# Mutating a nanobody against an SRPBCC family protein

The target is an SRPBCC family protein from Streptomycetaceae, possibly just one domain of it. The binder is a 116-residue nanobody (VHH).

Target sequence: MCATQITSKTLWNHGQYRIDVENPDPGGRAGQLHFQDQGNKGAKYQYDFKTGKFEGLPRSIEKAVGNTPGFIGAIRKGLSALGEG

Starting nanobody: QVQLVESGGGLVRTGGSLRLSCAASGSNLDNLIFKWYRQAPGLQREWIATINLPNVIVYASSVEGRFTGSRENEETVYLYLNNLEPEDTAVYYCEVFHIIGSETYWGQGTQVTVSS

Folding the sequences together gives this model.
């Protein structure tokens, strides 16, 4: 029996904010892409593949980080990693 | 701003196949995410698929296994409709939006009619 394997990587950070990707084992929990606000008790906003957005991410935060270097690139890199898994 | 043109709809027999296309034009065509919907007469618009990246596509359970999305490039996506049934008769719509922001754009739709 294989142990559950979770691989996590930070793709981007900016101040209190970061984007992480988590690649779970095949046949287990689906992989995840998170936006995390470490300044708000570590609030996490999971990327919803149906909507194409981080679920529940406040519009004000999105506007604050949306044009920062590497933000969009980190999202695309994280999604690509999950699609290859 | 973004304009969308859907095409590829038509009349087909049960069991038939069609390829729908959605092409974006205009300005700011970077970082687009495409979604497919359909609306049968008298029903609410139903989400069918979201094409995040060429290899990151998710489907509604009602069409999974029969419909396949693909992404030709940043501006053009397809929806392959296979094993069509009369219940798939609907106007099929494309929605597009930028990965950052709240603005969304819709096409005018393309009619798919599946006969017995």
């Amino acid at each position: 029996m294989c142990a559950t394997q979770i691989t996590s990587k930070t793709l981007w950070n900016h101040g209190q904010y970061r984007i992480d990707v988590e690649n779970p084992d095949p046949g287990g929990r689906a992989g995840q892409l998170h936006f995390q606000d470490q300044g708000n008790k570590g609030a996490k906003y999971q990327y919803d593949f149906k909507t194409g957005k981080f679920e529940g991410l406040p519009r004000s935060i999105e506007k604050a980080v949306g044009n920062t270097p590497g933000f969009i690139g980190a999202i695309r890199k994280g999604l690509s990693a999950l699609g290859e898994g | 701003q973004v304009q969308l043109v859907e095409s590829g709809g038509g009349l087909v027999r049960t069991g038939g196949s069609l390829r729908l296309s959605c092409a974006a034009s205009g300005s700011n065509l970077d970082n687009l995410i495409f979604k497919w919907y359909r609306q049968a007469p008298g029903l609410q618009r139903e989400w069918i698929a979201t094409i995040n990246l060429p290899n990151v596509i998710v489907y509604a359970s009602s069409v999974e296994g029969r419909f396949t999305g693909s992404r030709e490039n940043e501006e053009t996506v397809y929806l392959y409709l296979n094993n069509l049934e009369p219940e798939d008769t609907a106007v099929y719509y494309c929605e597009v939006f930028h990965i950052i922001g709240s603005e969304t754009y819709w096409g005018q739709g393309t009619q798919v009619t599946v006969s017995s």

The target's site combines a strand-and-loop stretch, Y47 to K53, with helical residues including E62, I72, R76 and L79. The nanobody's CDR2 sits by the target's F49 and L79, while CDR3 runs along K53 and reaches the helical surface. Numbering is sequential along each chain and follows no antibody scheme.

All structures and binding changes here are computed predictions, not measurements. Each mutant is made from, and compared with, the incumbent, the leading design at that point.

## 1. Mutant F97V/G101S

Problem: How does the starting nanobody fare with F97V/G101S, both in CDR3?

Solution: It ranks lower and is discarded. F97 lay against the target's G52 and K53, and the backbone of G101 hydrogen-bonded to K53 and E62. The mutant has no reliable placement, so its contacts are unknown and neither mutation can be singled out.

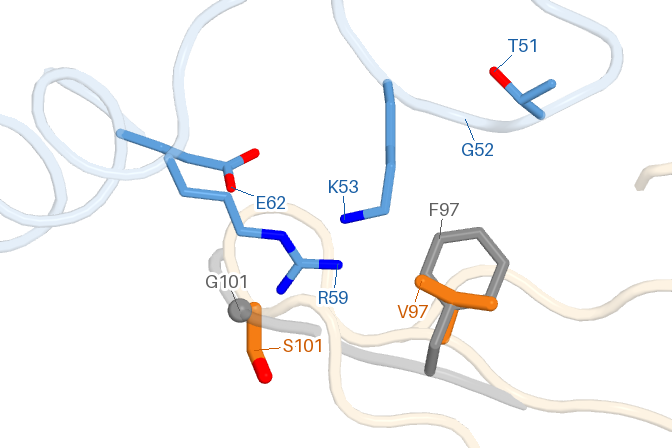
F97V/G101S near the target's G52, K53 and E62, with old side chains gray, new ones orange and target residues blue. Only one of the repeated predictions is pictured each time, with dashes for its possible hydrogen bonds; the description keeps to bonds found in a majority of the models.

## 2. Mutant V56F

Problem: What does V56F do in CDR2?

Solution: The modelled interface improves. Valine touched the target's F49 and L79; phenylalanine keeps both and extends to G83. The larger ring probably covers more of this nonpolar patch, where glycine leaves room for a close approach. V56F becomes the incumbent.

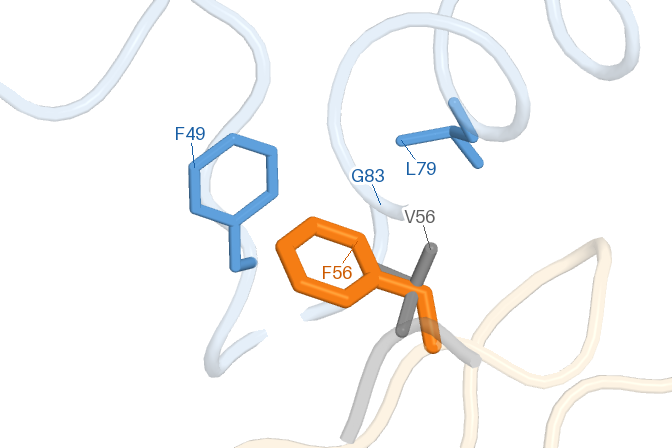
V56F with the target's F49, L79 and G83.

## 3. Mutant F97L

Problem: What follows when F97L replaces a CDR3 ring with a branched chain?

Solution: The ranking is essentially unchanged, and the incumbent stays. Leucine keeps the contact with the target's K53 but loses G52. Elsewhere, the binder's N55 gains a hydrogen bond to the target's S80 backbone, while N31 loses one to R76. The ring appears dispensable.

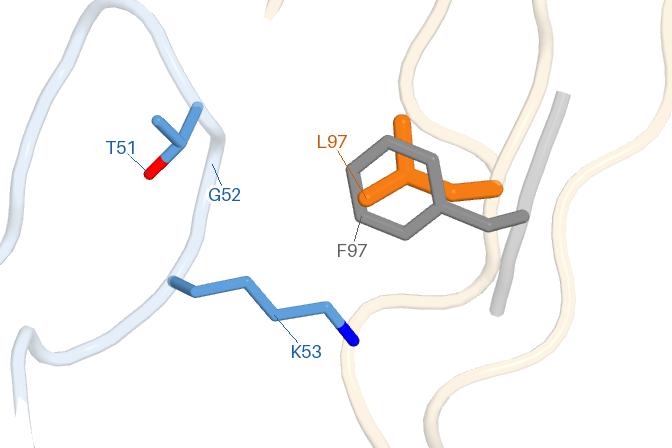
F97L with the target's T51, G52 and K53.

## 4. Mutant N52P/F97I

Problem: How does N52P/F97I, spanning CDR2 and CDR3, compare?

Solution: Predicted binding holds about level, so neither mutation is kept. N52 hydrogen-bonded to the target's Y47 and the F49 backbone; proline gives up these bonds and rests against L79. I97 only grazes the target's T51, G52 and K53. The asparagine's bonds seem replaceable, though the two mutations could be offsetting each other.

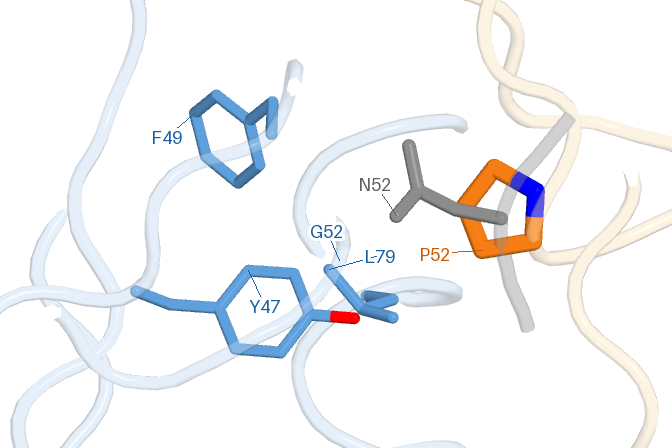
N52P with the target's Y47, F49 and L79.

## 5. Mutant G101R

Problem: What is the effect of G101R in CDR3?

Solution: It is expected to hurt badly and is dropped. Glycine's backbone bonded to the target's K53 and E62, whereas the arginine mutant yields no trustworthy complex. Although arginine could in principle pair with E62, this position may need glycine's small size or backbone freedom.

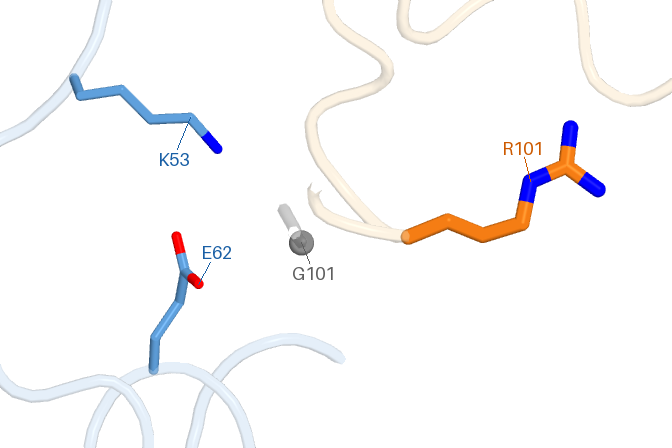
G101R laid onto the earlier design's pose, with the target's K53 and E62.

## 6. Mutant L53T/F56H

Problem: Where does L53T/F56H, a pair of more polar residues in CDR2, rank?

Solution: Far lower, leaving the incumbent in place. T53 retains leucine's contact with the target's R76 and adds L79. H56 still meets F49 and L79, but trades G83 for L82. The binder's R71 also comes close to the target's like-charged R76, and N31 loses its hydrogen bond there. Repulsion and poorer nonpolar burial are plausible causes, but the mutations cannot be separated.

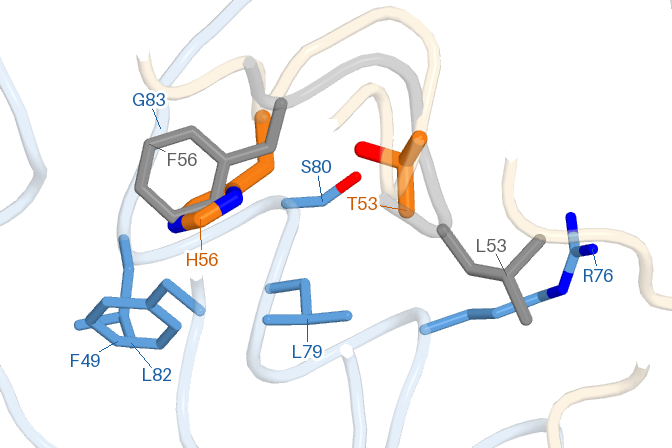
L53T/F56H with the target's F49, R76, L79, L82 and G83.

## 7. Mutant F56Y/V58P

Problem: What happens to the complex with F56Y/V58P in CDR2?

Solution: The modelled interface deteriorates sharply, and the pair is rejected. F56 covered the target's F49, L79 and G83, with V58 also touching F49. No dependable binding geometry emerges for the mutant. Tyrosine's hydroxyl may suit the patch poorly, or proline may distort the binder's backbone.

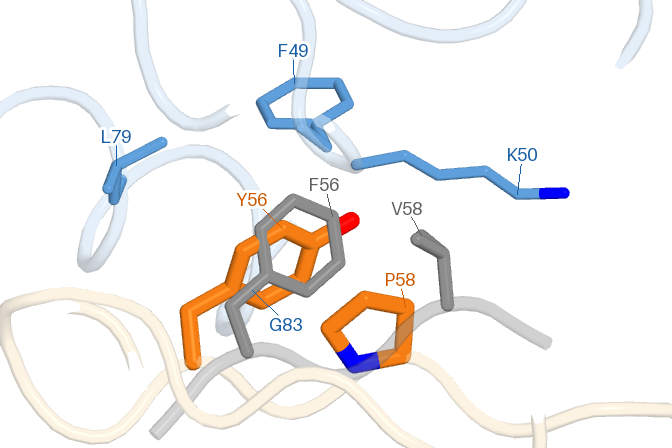
F56Y/V58P with the target's F49, L79 and G83.

## 8. Mutant N52R

Problem: How does CDR2 respond to N52R?

Solution: The mutation is predicted to diminish binding greatly and is not kept. Asparagine sat against the target's Y47, bonding to it and to the F49 backbone. With arginine, the binder's position becomes uncertain. A long, charged side chain probably fits badly among Y47, F49 and L79.

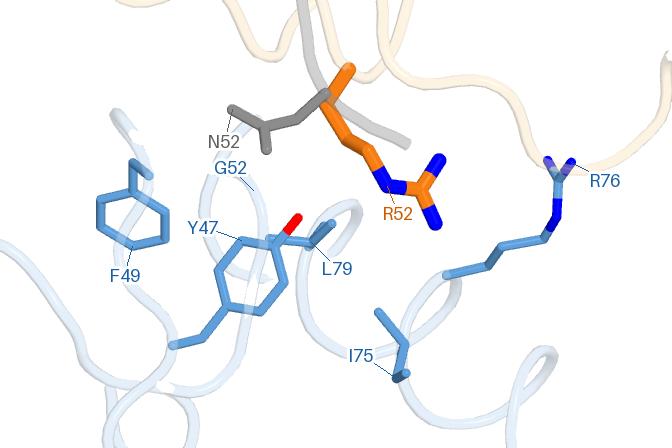
N52R laid onto the earlier design's pose, with the target's Y47, F49 and L79.

## 9. Mutant G101Y

Problem: What does G101Y, an aromatic substitution in CDR3, bring?

Solution: It ranks far lower, so glycine stays. The backbone bonds to the target's K53 and E62 disappear, and tyrosine merely brushes K63. The binder's I33 and F97 also lose touch with the target's G52. Together with G101R, this suggests that bulk here disturbs how CDR3 sits.

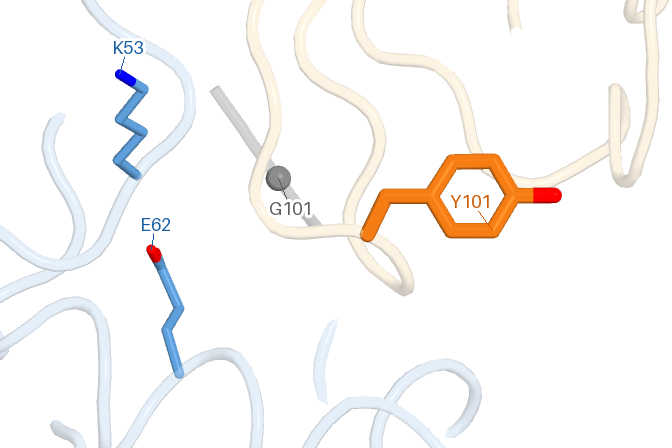
G101Y with the target's K53 and E62.

## 10. Mutant N52L

Problem: What comes of N52L in CDR2?

Solution: It is predicted to boost binding. Leucine gives up asparagine's hydrogen bonds but nestles against the target's Y47, F49 and L79. Nearby, the binder's L53 gains contact with the target's S80, and N55 bonds to the S80 backbone. Filling this space with a medium-sized nonpolar group seems worth more than the lost bonds. The incumbent now carries N52L/V56F.

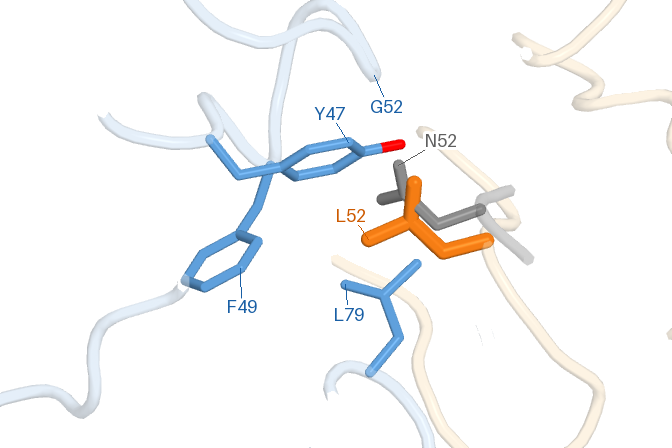
N52L with the target's Y47, F49 and L79.

## 11. Mutant F56I

Problem: How does F56I, which keeps this CDR2 position hydrophobic, perform?

Solution: The modelled interface deteriorates severely, and F56 is retained. In the incumbent, the ring spans the target's F49, L79, L82 and G83; isoleucine reaches only L79 and G83. The binder's L52 also loses L79, while L53 and N55 lose S80. Hydrophobicity alone appears insufficient without the ring's breadth.

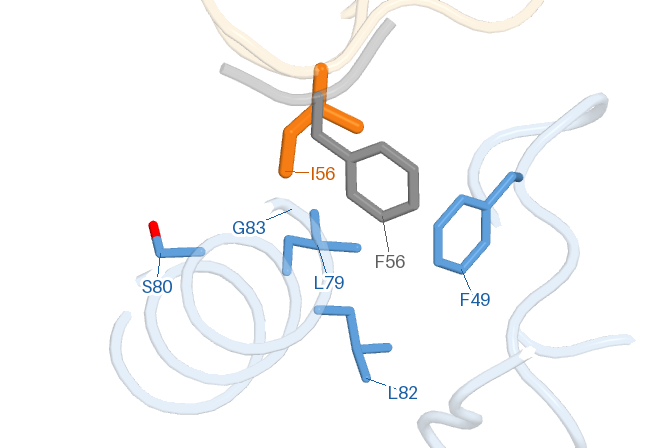
F56I with the target's F49, L79, L82 and G83.

## 12. Mutant N31L

Problem: What does N31L change in CDR1?

Solution: It is expected neither to help nor to hurt appreciably, and is not adopted. Leucine keeps asparagine's contact with the target's I72 and adds R76, while the binder's I33 loses G52. Extra nonpolar surface here seems to earn little.

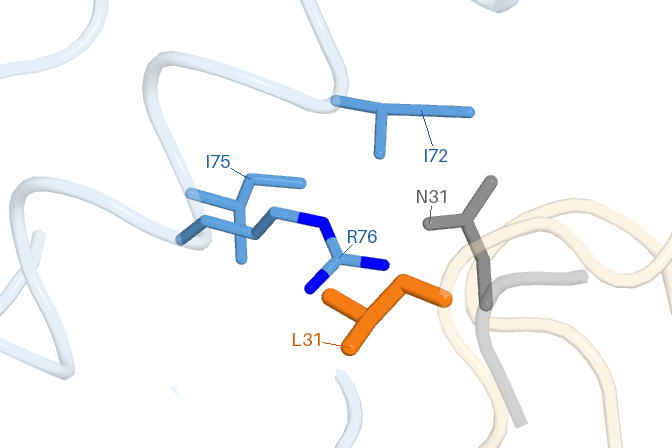
N31L with the target's I72, I75 and R76.

## 13. Mutant F97R

Problem: How does a positive charge, introduced by F97R, fare in CDR3?

Solution: The mutant ranks about even with the incumbent, which stays. Phenylalanine lay on the target's G52 and K53. Arginine bonds to the G52 backbone and still touches K53, despite their like charges. The binder's H98 and G101 lose their backbone bonds to K53, and N55 its bond to S80. The contacts do not readily explain why this costs so little.

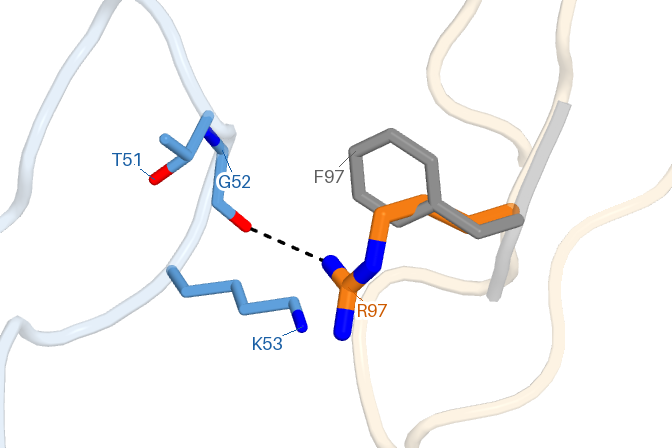
F97R with the target's T51, G52 and K53.

## 14. Mutant L52P/H98N

Problem: What results from L52P/H98N, in CDR2 and CDR3?

Solution: The pair is expected to hurt substantially and is discarded. L52 contacted the target's Y47, F49 and L79, and the H98 backbone bonded to K53. The mutant cannot be placed with confidence. Proline was tolerated in mutant 4, but here it displaces the more favorable leucine and comes with H98N, so the cause is unresolved.

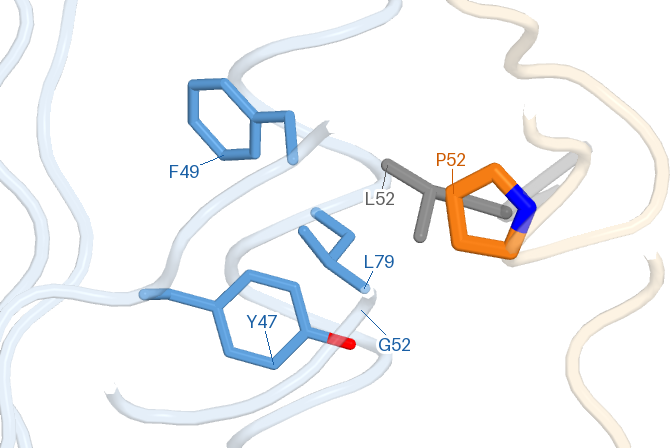
L52P laid onto the earlier design's pose, with the target's Y47, F49 and L79.

## 15. Mutant I33L

Problem: What is the effect of I33L, a swap of isomers in CDR1?

Solution: The modelled interface is about as good as before, and the incumbent stands. Isoleucine rested on the target's G52; leucine only skims it and Y47. The binder's K35 and F97 gain contact with the target's T51, perhaps compensating.

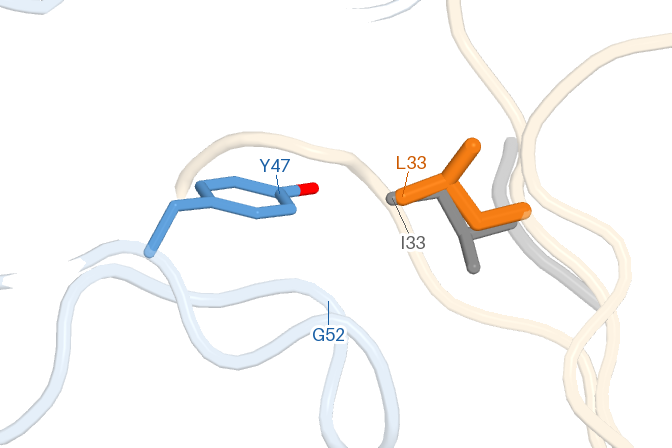
I33L with the target's Y47 and G52.

## 16. Mutant D30E/L53M

Problem: How does D30E/L53M, in CDR1 and CDR2, compare?

Solution: It is expected to help and becomes the incumbent. Position 30 has no lasting target contact with either residue. M53 keeps leucine's contacts with the target's L79 and S80 and adds R76, while the binder's I99 shifts from I72 to R76. Flexible methionine may lie well along this helix, but no mutant isolates it from D30E.

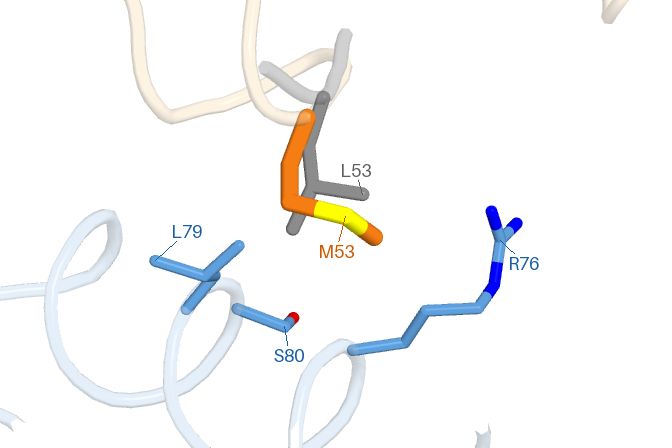
L53M with the target's R76, L79 and S80.

## 17. Mutant F56N/H98N

Problem: What does F56N/H98N, placing asparagine in CDR2 and CDR3, do?

Solution: Predicted binding diminishes steeply, so the incumbent remains. F56 covered the target's F49, L79, L82 and G83, and the H98 backbone bonded to K53; the mutant has no credible docked arrangement. Losing the ring could explain this, as F56I suggests, but H98N is never tested alone and may contribute.

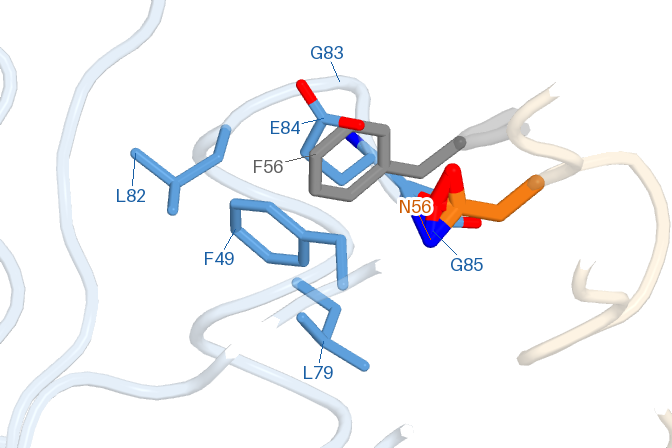
F56N with the target's F49, L79, L82 and G83.

## What the target wants from a binder

The best design overall carries D30E/N52L/L53M/V56F. It ranks far higher than the start, and its interface is predicted with confidence.

Final nanobody: QVQLVESGGGLVRTGGSLRLSCAASGSNLENLIFKWYRQAPGLQREWIATILMPNFIVYASSVEGRFTGSRENEETVYLYLNNLEPEDTAVYYCEVFHIIGSETYWGQGTQVTVSS

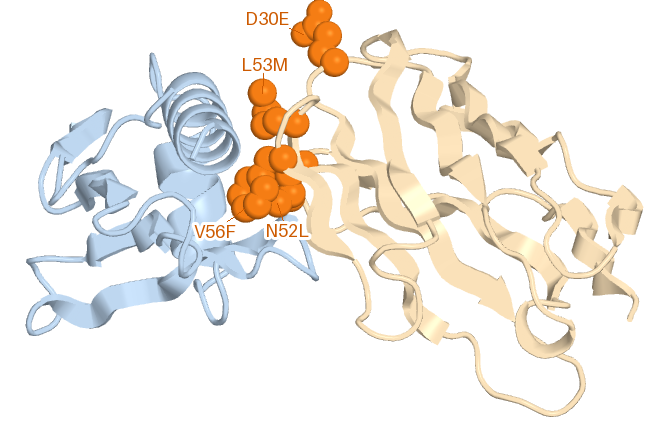
The final complex, with the target pale blue, the binder pale orange and side chains that differ from the start as orange spheres.

The predictions favor nonpolar CDR2 side chains around the target's F49 and L79. The clearest preferences are leucine at binder position 52 and phenylalanine at 56, each supported by a single mutation. Methionine at 53 is favored only in company with E30.

In CDR3, they favor keeping glycine at 101. Binder residues 98, 99 and 101 form backbone hydrogen bonds to the target's K53, while I99 and I100 supply nonpolar contact with the helical surface. Those isoleucines are untested, as is the salt bridge from the binder's E74 to the target's R76. Binder position 97 is permissive, and leucine at 31 or 33 changes little.

The predictions argue against bulk at binder position 101, arginine at 52, and isoleucine in place of the ring at 56. More polar residues at 56, proline at 58, threonine at 53 and asparagine at 98 also warrant caution, though each appears only in double mutants.